Editing a minibinder against an AcrR family regulator

The target is an AcrR family transcriptional regulator from Eubacteriales.

Target sequence: MDKRKEANLRVKKNITEALFALMDKKDFSNITVTDIIEEAKVARASFYRNYESKEDILVTFVIEIFHDFNNEAAYDLTEYYSYRNVCHIFTYLKTYRKYILALCHVGLGASLLEALNRFVEENAGVMPCTSIQKYRLYIFSGALMNAGLIWLKNNCPESIEAISAEFCNCLGIPLVRTC

Starting binder sequence: MSPILKFFAAILLQFLSQIKDPKIKRKLIRKFIRELARSSGTGGTPDEIREELERQARRNGDDDLAEIIEELR

Predicted structure:
């Protein structure tokens, strides 16, 4: 194992944790690199060896989540409106609980909902912009984000099957296929 | 193009829209494209990822960001 790579990983972890701690106290826009290096107890040179700006910390964090998520497994997400797909979604939420809660903590919760809205639009087939039925997509994504976040915040006390079944019951999604 | 890649692109673009400095935006977009293109299994070339980011930025109505992304060809 390369000692330089280990030292850089520790510095990156300290900087990321420092940024999150500072965001408990003030808005991201008001946080300076000086604030971050003092909180993280790292040298300014060590910061700039790893990041070009404070914004780079957050972008790097998102990229790392993407790599972790992308390495886990390929999912077929083309069947949103099924009990099976809802179960898969809640499985992903539980797997990435720590990261999802961290993104909400740093003020990117609205970005998560917007990304989910774009995701369901892209994977619902051709949907006219003016169709009233488009609201089904946003009802689904809104309910998922709200119920999902509450479930994650409470440390996932219900099983994936139980919360998925209740979610589907509320939205009129059948738990078994009808032929 | 991976639905997971599109999902994280949407998160990134919402964050980037809040950054004032176009030089910082440009550098972060290049970083994002490079890192995503290195992921095997996504199916995205750098040009395909750039085009997806541009499409999403225009869909969001952020024409300034879309123009920055377009210039990275």
């Amino acid at each position: 194992m390369d000692k330089r790579k280990e030292a850089n990983l520790r510095v990156k972890k300290n900087i990321t944790e420092a940024l999150f701690a500072l965001m408990d106290k003030k808005d991201f826009s008001n946080i300076t690199v000086t604030d971050i290096i003092e909180e993280a107890k790292v040298a300014r040179a060590s910061f700039y060896r790893n990041y070009e700006s404070k914004e780079d910390i957050l972008v790097t964090f998102v990229i790392e989540i993407f790599h972790d998520f992308n390495n886990e497994a390929a999912y077929d997400l083309t069947e949103y409106y099924s009990y099976r797909n809802v179960c898969h979604i809640f499985t992903y939420l539980k797997t990435y609980r720590k990261y999802i809660l961290a993104l909400c903590h740093v003020g990117l919760g609205a970005s998560l909902l917007e990304a989910l809205n774009r995701f369901v639009e892209e994977n619902a087939g051709v949907m006219p912009c003016t169709s009233i039925q488009k609201y089904r997509l946003y009802i689904f994504s809104g309910a998922l984000m709200n119920a999902g976040l509450i479930w994650l915040k409470n440390n996932c006390p219900e099983s994936i099957e139980a919360i998925s079944a209740e979610f589907c019951n509320c939205l009129g999604i059948p738990l078994v296929r009808t032929c | 193009m991976s639905p997971i890649l599109k999902f994280f692109a949407a998160i990134l673009l919402q964050f980037l829209s809040q950054i004032k400095d176009p030089k910082i935006k440009r550098k972060l977009i290049r970083k994002f494209i490079r890192e995503l293109a290195r992921s095997s299994g996504t199916g995205g070339t750098p040009d395909e990822i750039r085009e997806e980011l541009e499409r999403q930025a225009r869909r969001n109505g952020d024409d300034d960001l879309a123009e920055i992304i377009e210039e990275l060809r």

All structures and binding outcomes described here come from computation, and none has been measured.

The first mutant, L5T/K27R, ranks lower than the starting design, which remains the template for further edits. Binder position 5 only grazes target F66, as either leucine or threonine. In the binder's second helix, arginine keeps the lysine's salt bridge to target E52 and adds some packing against it. These contacts do not explain the drop.

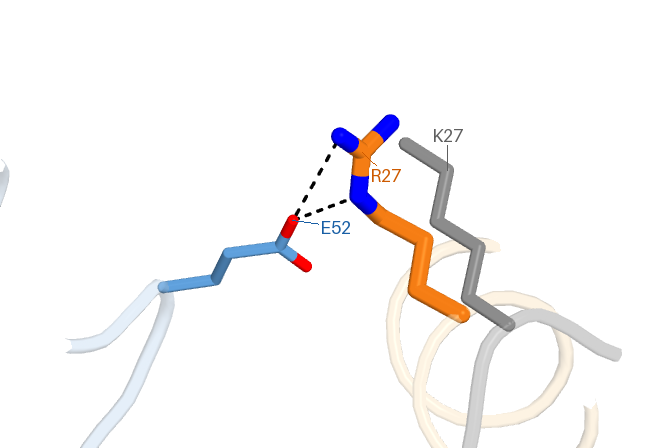
K27R beside target E52, with the old side chain in gray, the new one in orange and the target in blue. Dashes in these pictures mark polar contacts in a single prediction; the discussion ignores those that don't recur across predictions.

I4L/F32V is predicted to be beneficial and becomes the template. In the binder's first helix, L4 keeps isoleucine's contacts with target F66 and F69 and also reaches N70. In the second, the small V32 gives up most of phenylalanine's contact with target I63. Binder L12 now meets target V62 and I63, and binder L5 settles against F66, although binder L28 leaves V59. Removing the ring may let the first helix sit closer, but either edit could be responsible.

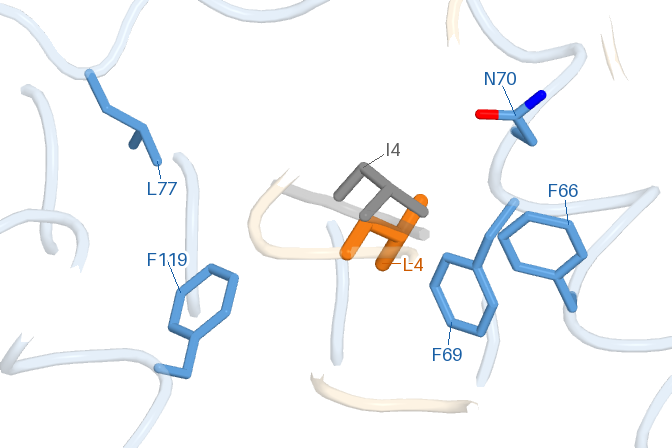
I4L among target F66, F69, N70 and F119.

I11T/V32F ranks far lower and is dropped. Restoring F32 brings back its contact with target I63 and takes binder L12 off that residue, suggesting that the two compete for room. In the first helix, T11 still touches target L112, but it puts a hydroxyl against a greasy side chain, which may add to the cost.

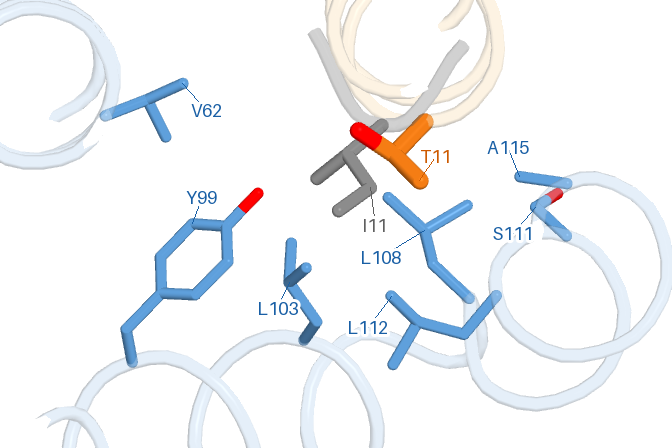
I11T with target V62, L108, S111 and L112 nearby.

L5I/L16I is predicted to be neutral, so the template stays. Both edits swap a first-helix leucine for its isomer. Binder I5 still rests on target F66, and binder I16 makes fuller contact with target V59. Binder L28 also regains V59, while binder I24 loses target S53. These small shifts seem to balance out.

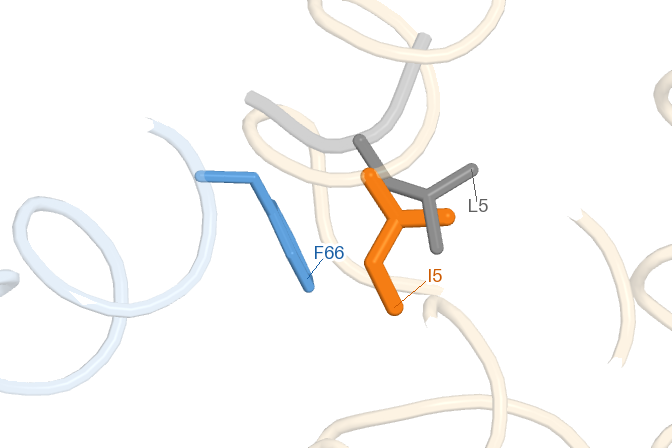
L5I next to target F66.

L12W/T42F is expected to hurt badly and is not kept. Binder L12 lies across target V59, V62 and I63, whereas tryptophan leaves V59 and reaches F66. In a binder loop, F42 keeps threonine's contact with target N70 and also arrives at F66. Large rings may crowd a patch that is already well covered, though their effects cannot be separated here.

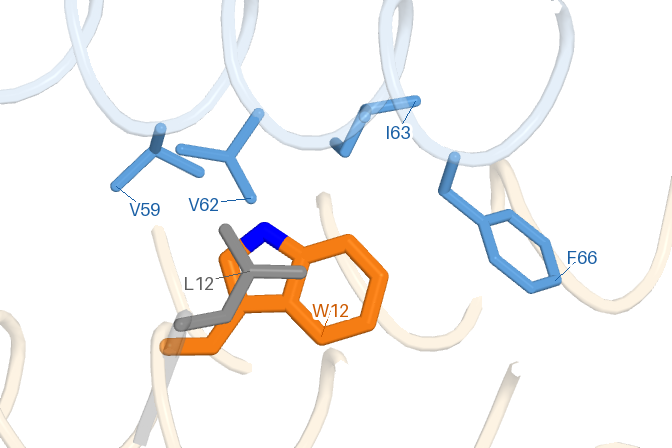
L12W against target V59, V62, I63 and F66.

F15M/V32A ranks about level with the template, which is retained. In the first helix, M15 loses the ring's contacts with target F28 and E55, keeps L58, V59 and L108, and adds V62. A flexible hydrophobic chain apparently serves about as well as an aromatic one. Binder V32 was hardly in contact, so alanine has little to lose.

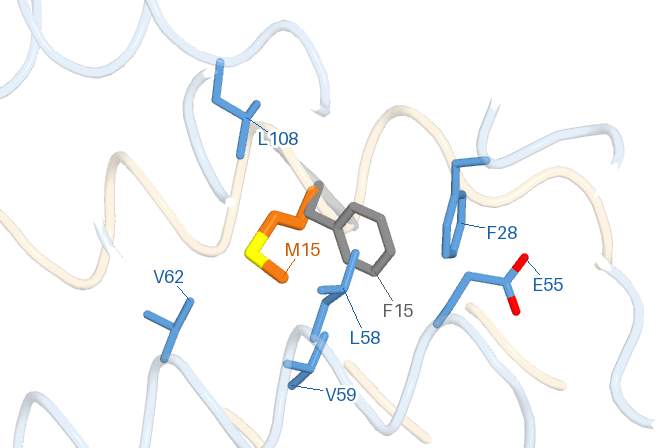
F15M among target F28, E55, L58, V59, V62 and L108.

Q14M/R59L is predicted to be harmless, but brings no gain and is left behind. Binder M14, in the first helix, lies against target S111 as glutamine did. In the third helix, L59 removes a positive charge from beside target R118 while staying in contact. That relief may be small, or offset by binder A10 losing target A115.

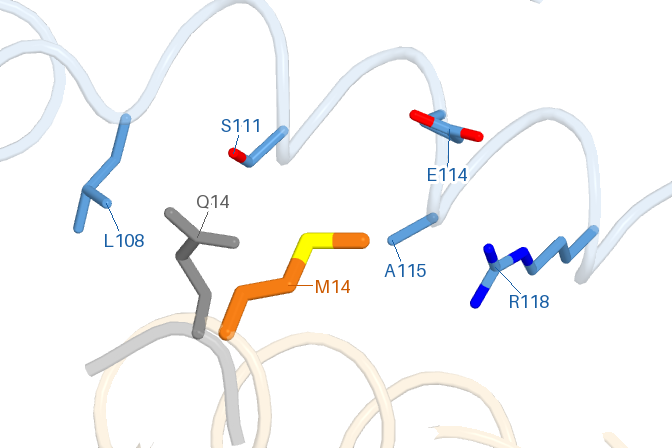
Q14M near target L108, S111, A115 and R118.

For L28Y/L36Q, both in the second helix, the prediction is strongly deleterious, and the template stands. Binder Y28 keeps leucine's contacts with target E55 and D56, reaches V59 and hydrogen bonds to S53, which binder I24 no longer touches. Binder Q36 loses leucine's hold on target F66 and finds no stable partner. Giving up that hydrophobic contact is a plausible cost, though the tyrosine could also fit poorly.

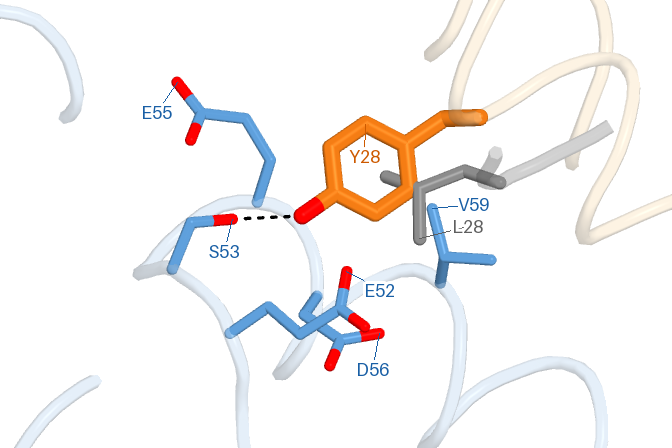
L28Y beside target E52, S53, E55, D56 and V59.

L12K/L16M ranks far lower and is discarded. This mutant cannot be placed reliably on the target, so its contacts are unknown. In the template, binder L12 covers target V59, V62 and I63, while binder L16 only brushes V59. Pushing a charge into that nonpolar patch seems the likelier problem.

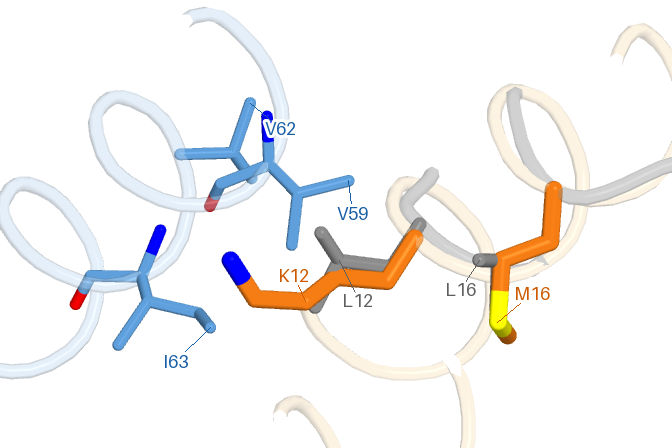
L12K/L16M laid onto the template's pose, with target V59, V62 and I63.

L4V/Q14A is expected to help, and both edits carry forward into a new template. Each shortens a first-helix side chain. Binder V4 holds on to target F66 and F69 but lets go of N70, and binder A14 only skims target L108 and S111, where glutamine leaned on S111. The contacts offer no clear reason for the gain, although alanine's preference for helices could contribute.

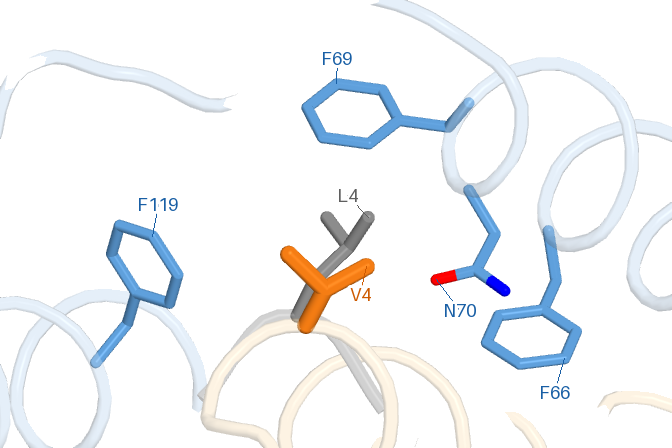
L4V with target F66, F69, N70 and F119.

F15L/Q18R ranks higher and takes over as the template. Binder L15 keeps target L58, V59 and L108, and trades F28 and E55 for L103, leaving it with purely aliphatic partners. A turn further along, R18 preserves glutamine's hydrogen bond to the backbone of target V106. Binder I11 gains target V62, binder A14 closes on L108, and binder L28 shifts from target E55 to E52. The pair may seat the first helix more snugly.

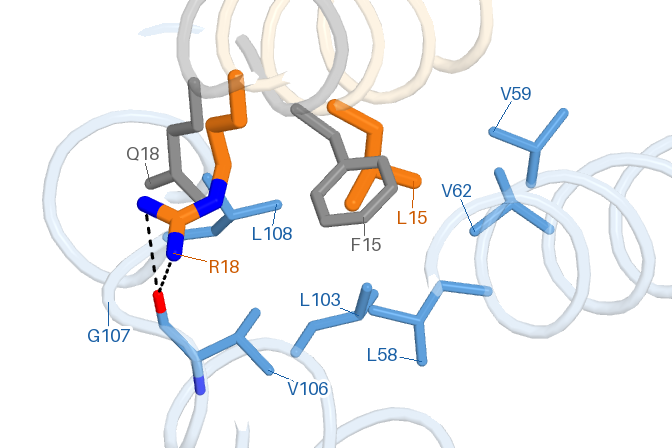
F15L/Q18R among target L58, V59, L103, V106 and L108.

L12K/E35Q is predicted to be very harmful and is rejected. Binder K12 touches target V62 and I63 but loses V59, and its charge gains no partner on the target. In the second helix, Q35 stays on target I63 without glutamate's hydrogen bond to H67, and binder I24, K31 and L36 all lose packing. Lysine at 12 has now accompanied a large drop alongside different edits, which strengthens the inference that this patch disfavors charge.

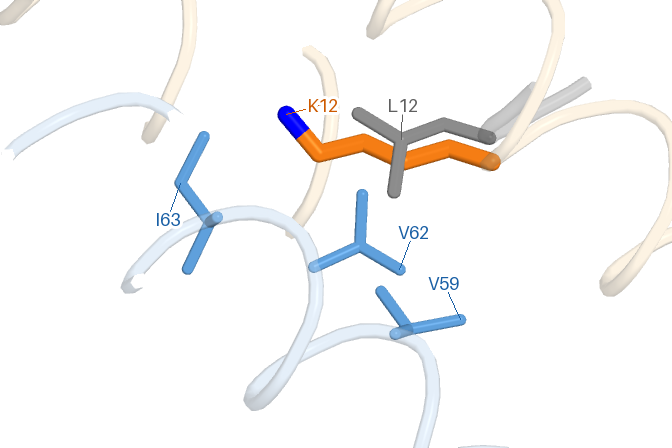
L12K facing target V59, V62 and I63.

With I11E/S39Y the design ranks lower, so neither edit is kept. Binder E11 hydrogen bonds to target S111 and still touches L112, but loses V62. The new bond may not repay the cost of placing a carboxylate among hydrophobic residues. In the binder loop, Y39 exchanges serine's contact with target F66 for N70 and N71, bonding to the N70 backbone. Binder E35 also loses its bond to target H67.

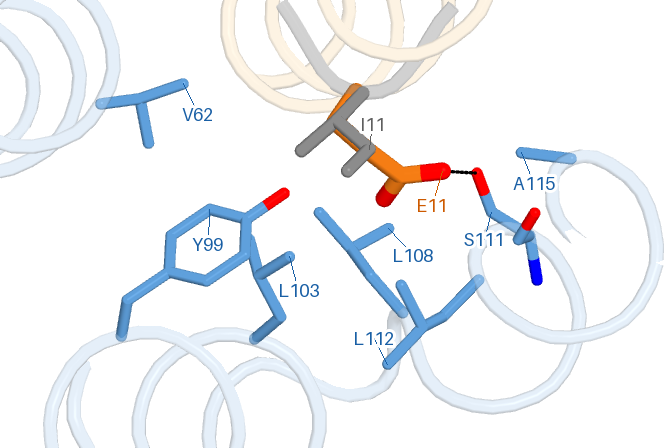
I11E surrounded by target V62, L103, L108, S111 and L112.

L36M/T42V comes out neutral in the prediction, leaving the template unchanged. Binder M36 covers target F66 as leucine does, consistent with a need for a nonpolar chain there. In the loop, V42 sits more firmly on target N70 than threonine did, while binder A14 slips off target L108.

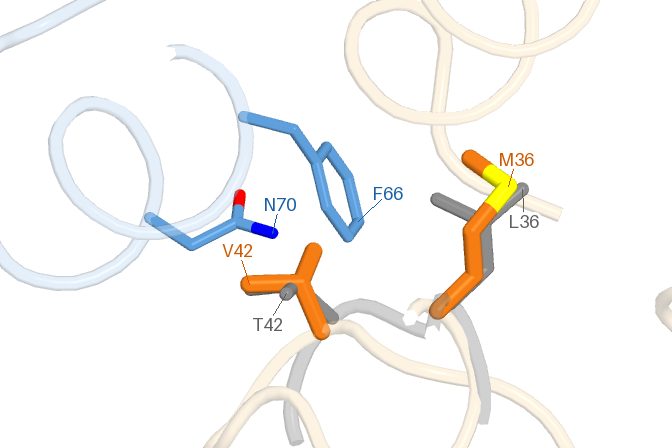
L36M/T42V beside target F66 and N70.

E35T/L36Y is expected to hurt and is set aside. Binder T35 touches target I63 and H67 but lacks glutamate's hydrogen bond. Binder Y36 still meets target F66, yet the first helix loosens, with L5, L12 and A14 losing target F66, I63 and L108, respectively. The larger ring may be nudging that helix away, though the threonine could share the blame.

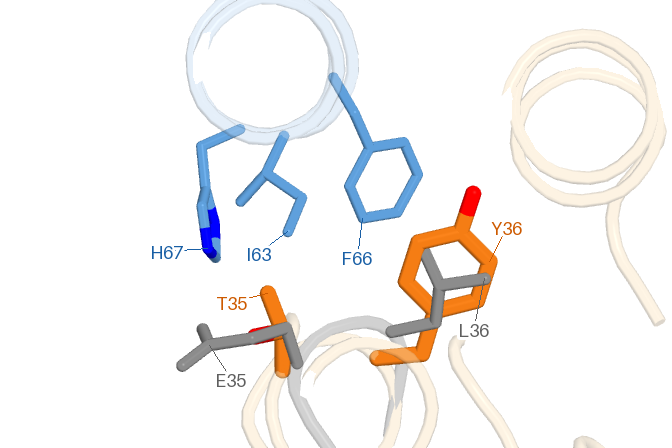
E35T/L36Y against target I63, F66 and H67.

L5T/L36M is predicted to be harmless, without displacing the template. Both new side chains touch target F66, as the leucines did. Binder E35 loses its hydrogen bond to target H67, so that bond looks dispensable. The tolerance of T5 also casts suspicion on K27R in the first mutant, although the template was different then.

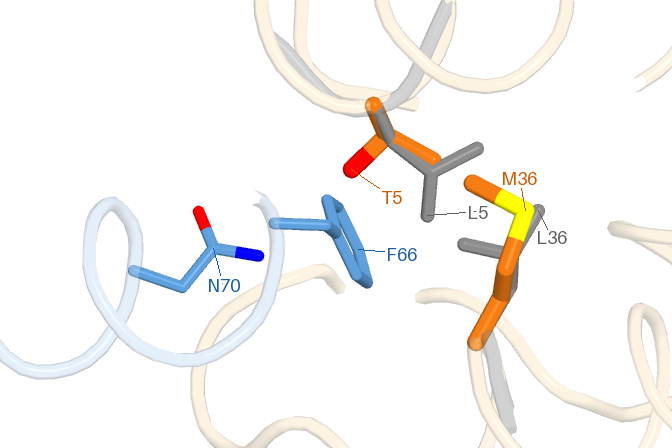
L5T/L36M near target F66 and N70.

F7Q/K31I ranks far lower and is not adopted. In the first helix, F7 spans target A115, L116 and F119, of which glutamine keeps only F119. In the second, K31 forms a salt bridge with target D56, hydrogen bonds to T60 and lies along I63, while isoleucine merely grazes I63. Binder P3 and K6 also lose packing against target E122. Hydrophobic cover and polar pairing are lost together, and either could account for the fall.

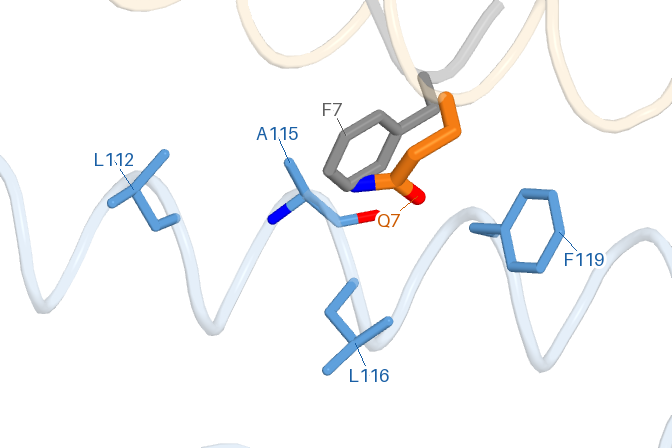
F7Q with target L112, A115, L116 and F119.

The best design overall is the template established by F15L/Q18R. It carries I4V/Q14A/F15L/Q18R/F32V relative to the starting design, ranks far higher, and has a confidently predicted interface.

Final binder sequence: MSPVLKFFAAILLALLSRIKDPKIKRKLIRKVIRELARSSGTGGTPDEIREELERQARRNGDDDLAEIIEELR

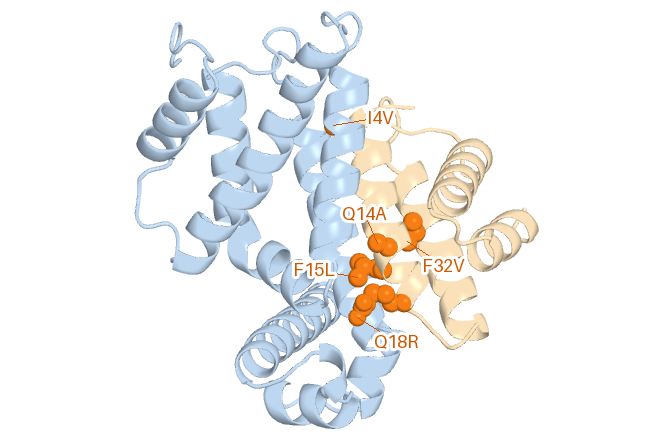
The final complex, with the target in pale blue, the binder in pale orange and the side chains changed from the start as orange spheres.

The predictions favor a binder that lays a continuous hydrophobic helix face on this target, though the edits came in pairs and each position's preference is an inference. Aromatic binder residues carry one end, with F7 on target A115, L116 and F119, and the unvaried F8 on target I65, F66 and F69. Medium aliphatic binder residues carry the rest, with I11 on target V62 and L112, L12 on target V59, V62 and I63, and L15 among target L58, V59, L103 and L108. Around them, the favored designs have compact side chains at binder positions 4, 14 and 32, and a side chain at 18 that can hydrogen bond to the target backbone.

On the second helix, the predictions favor keeping a lysine at 31 to pair with target D56 and T60, and leucine or methionine at 36 to cover target F66. Binder positions 5 and 59 appear more forgiving. The changes to avoid are polar or charged residues at binder positions 7, 11, 12 and 36, and bulky rings at 12, 32 and 36. Mutants that gain a hydrogen bond while giving up hydrophobic contact at 11 or 36 rank lower, so preserving that packing comes first.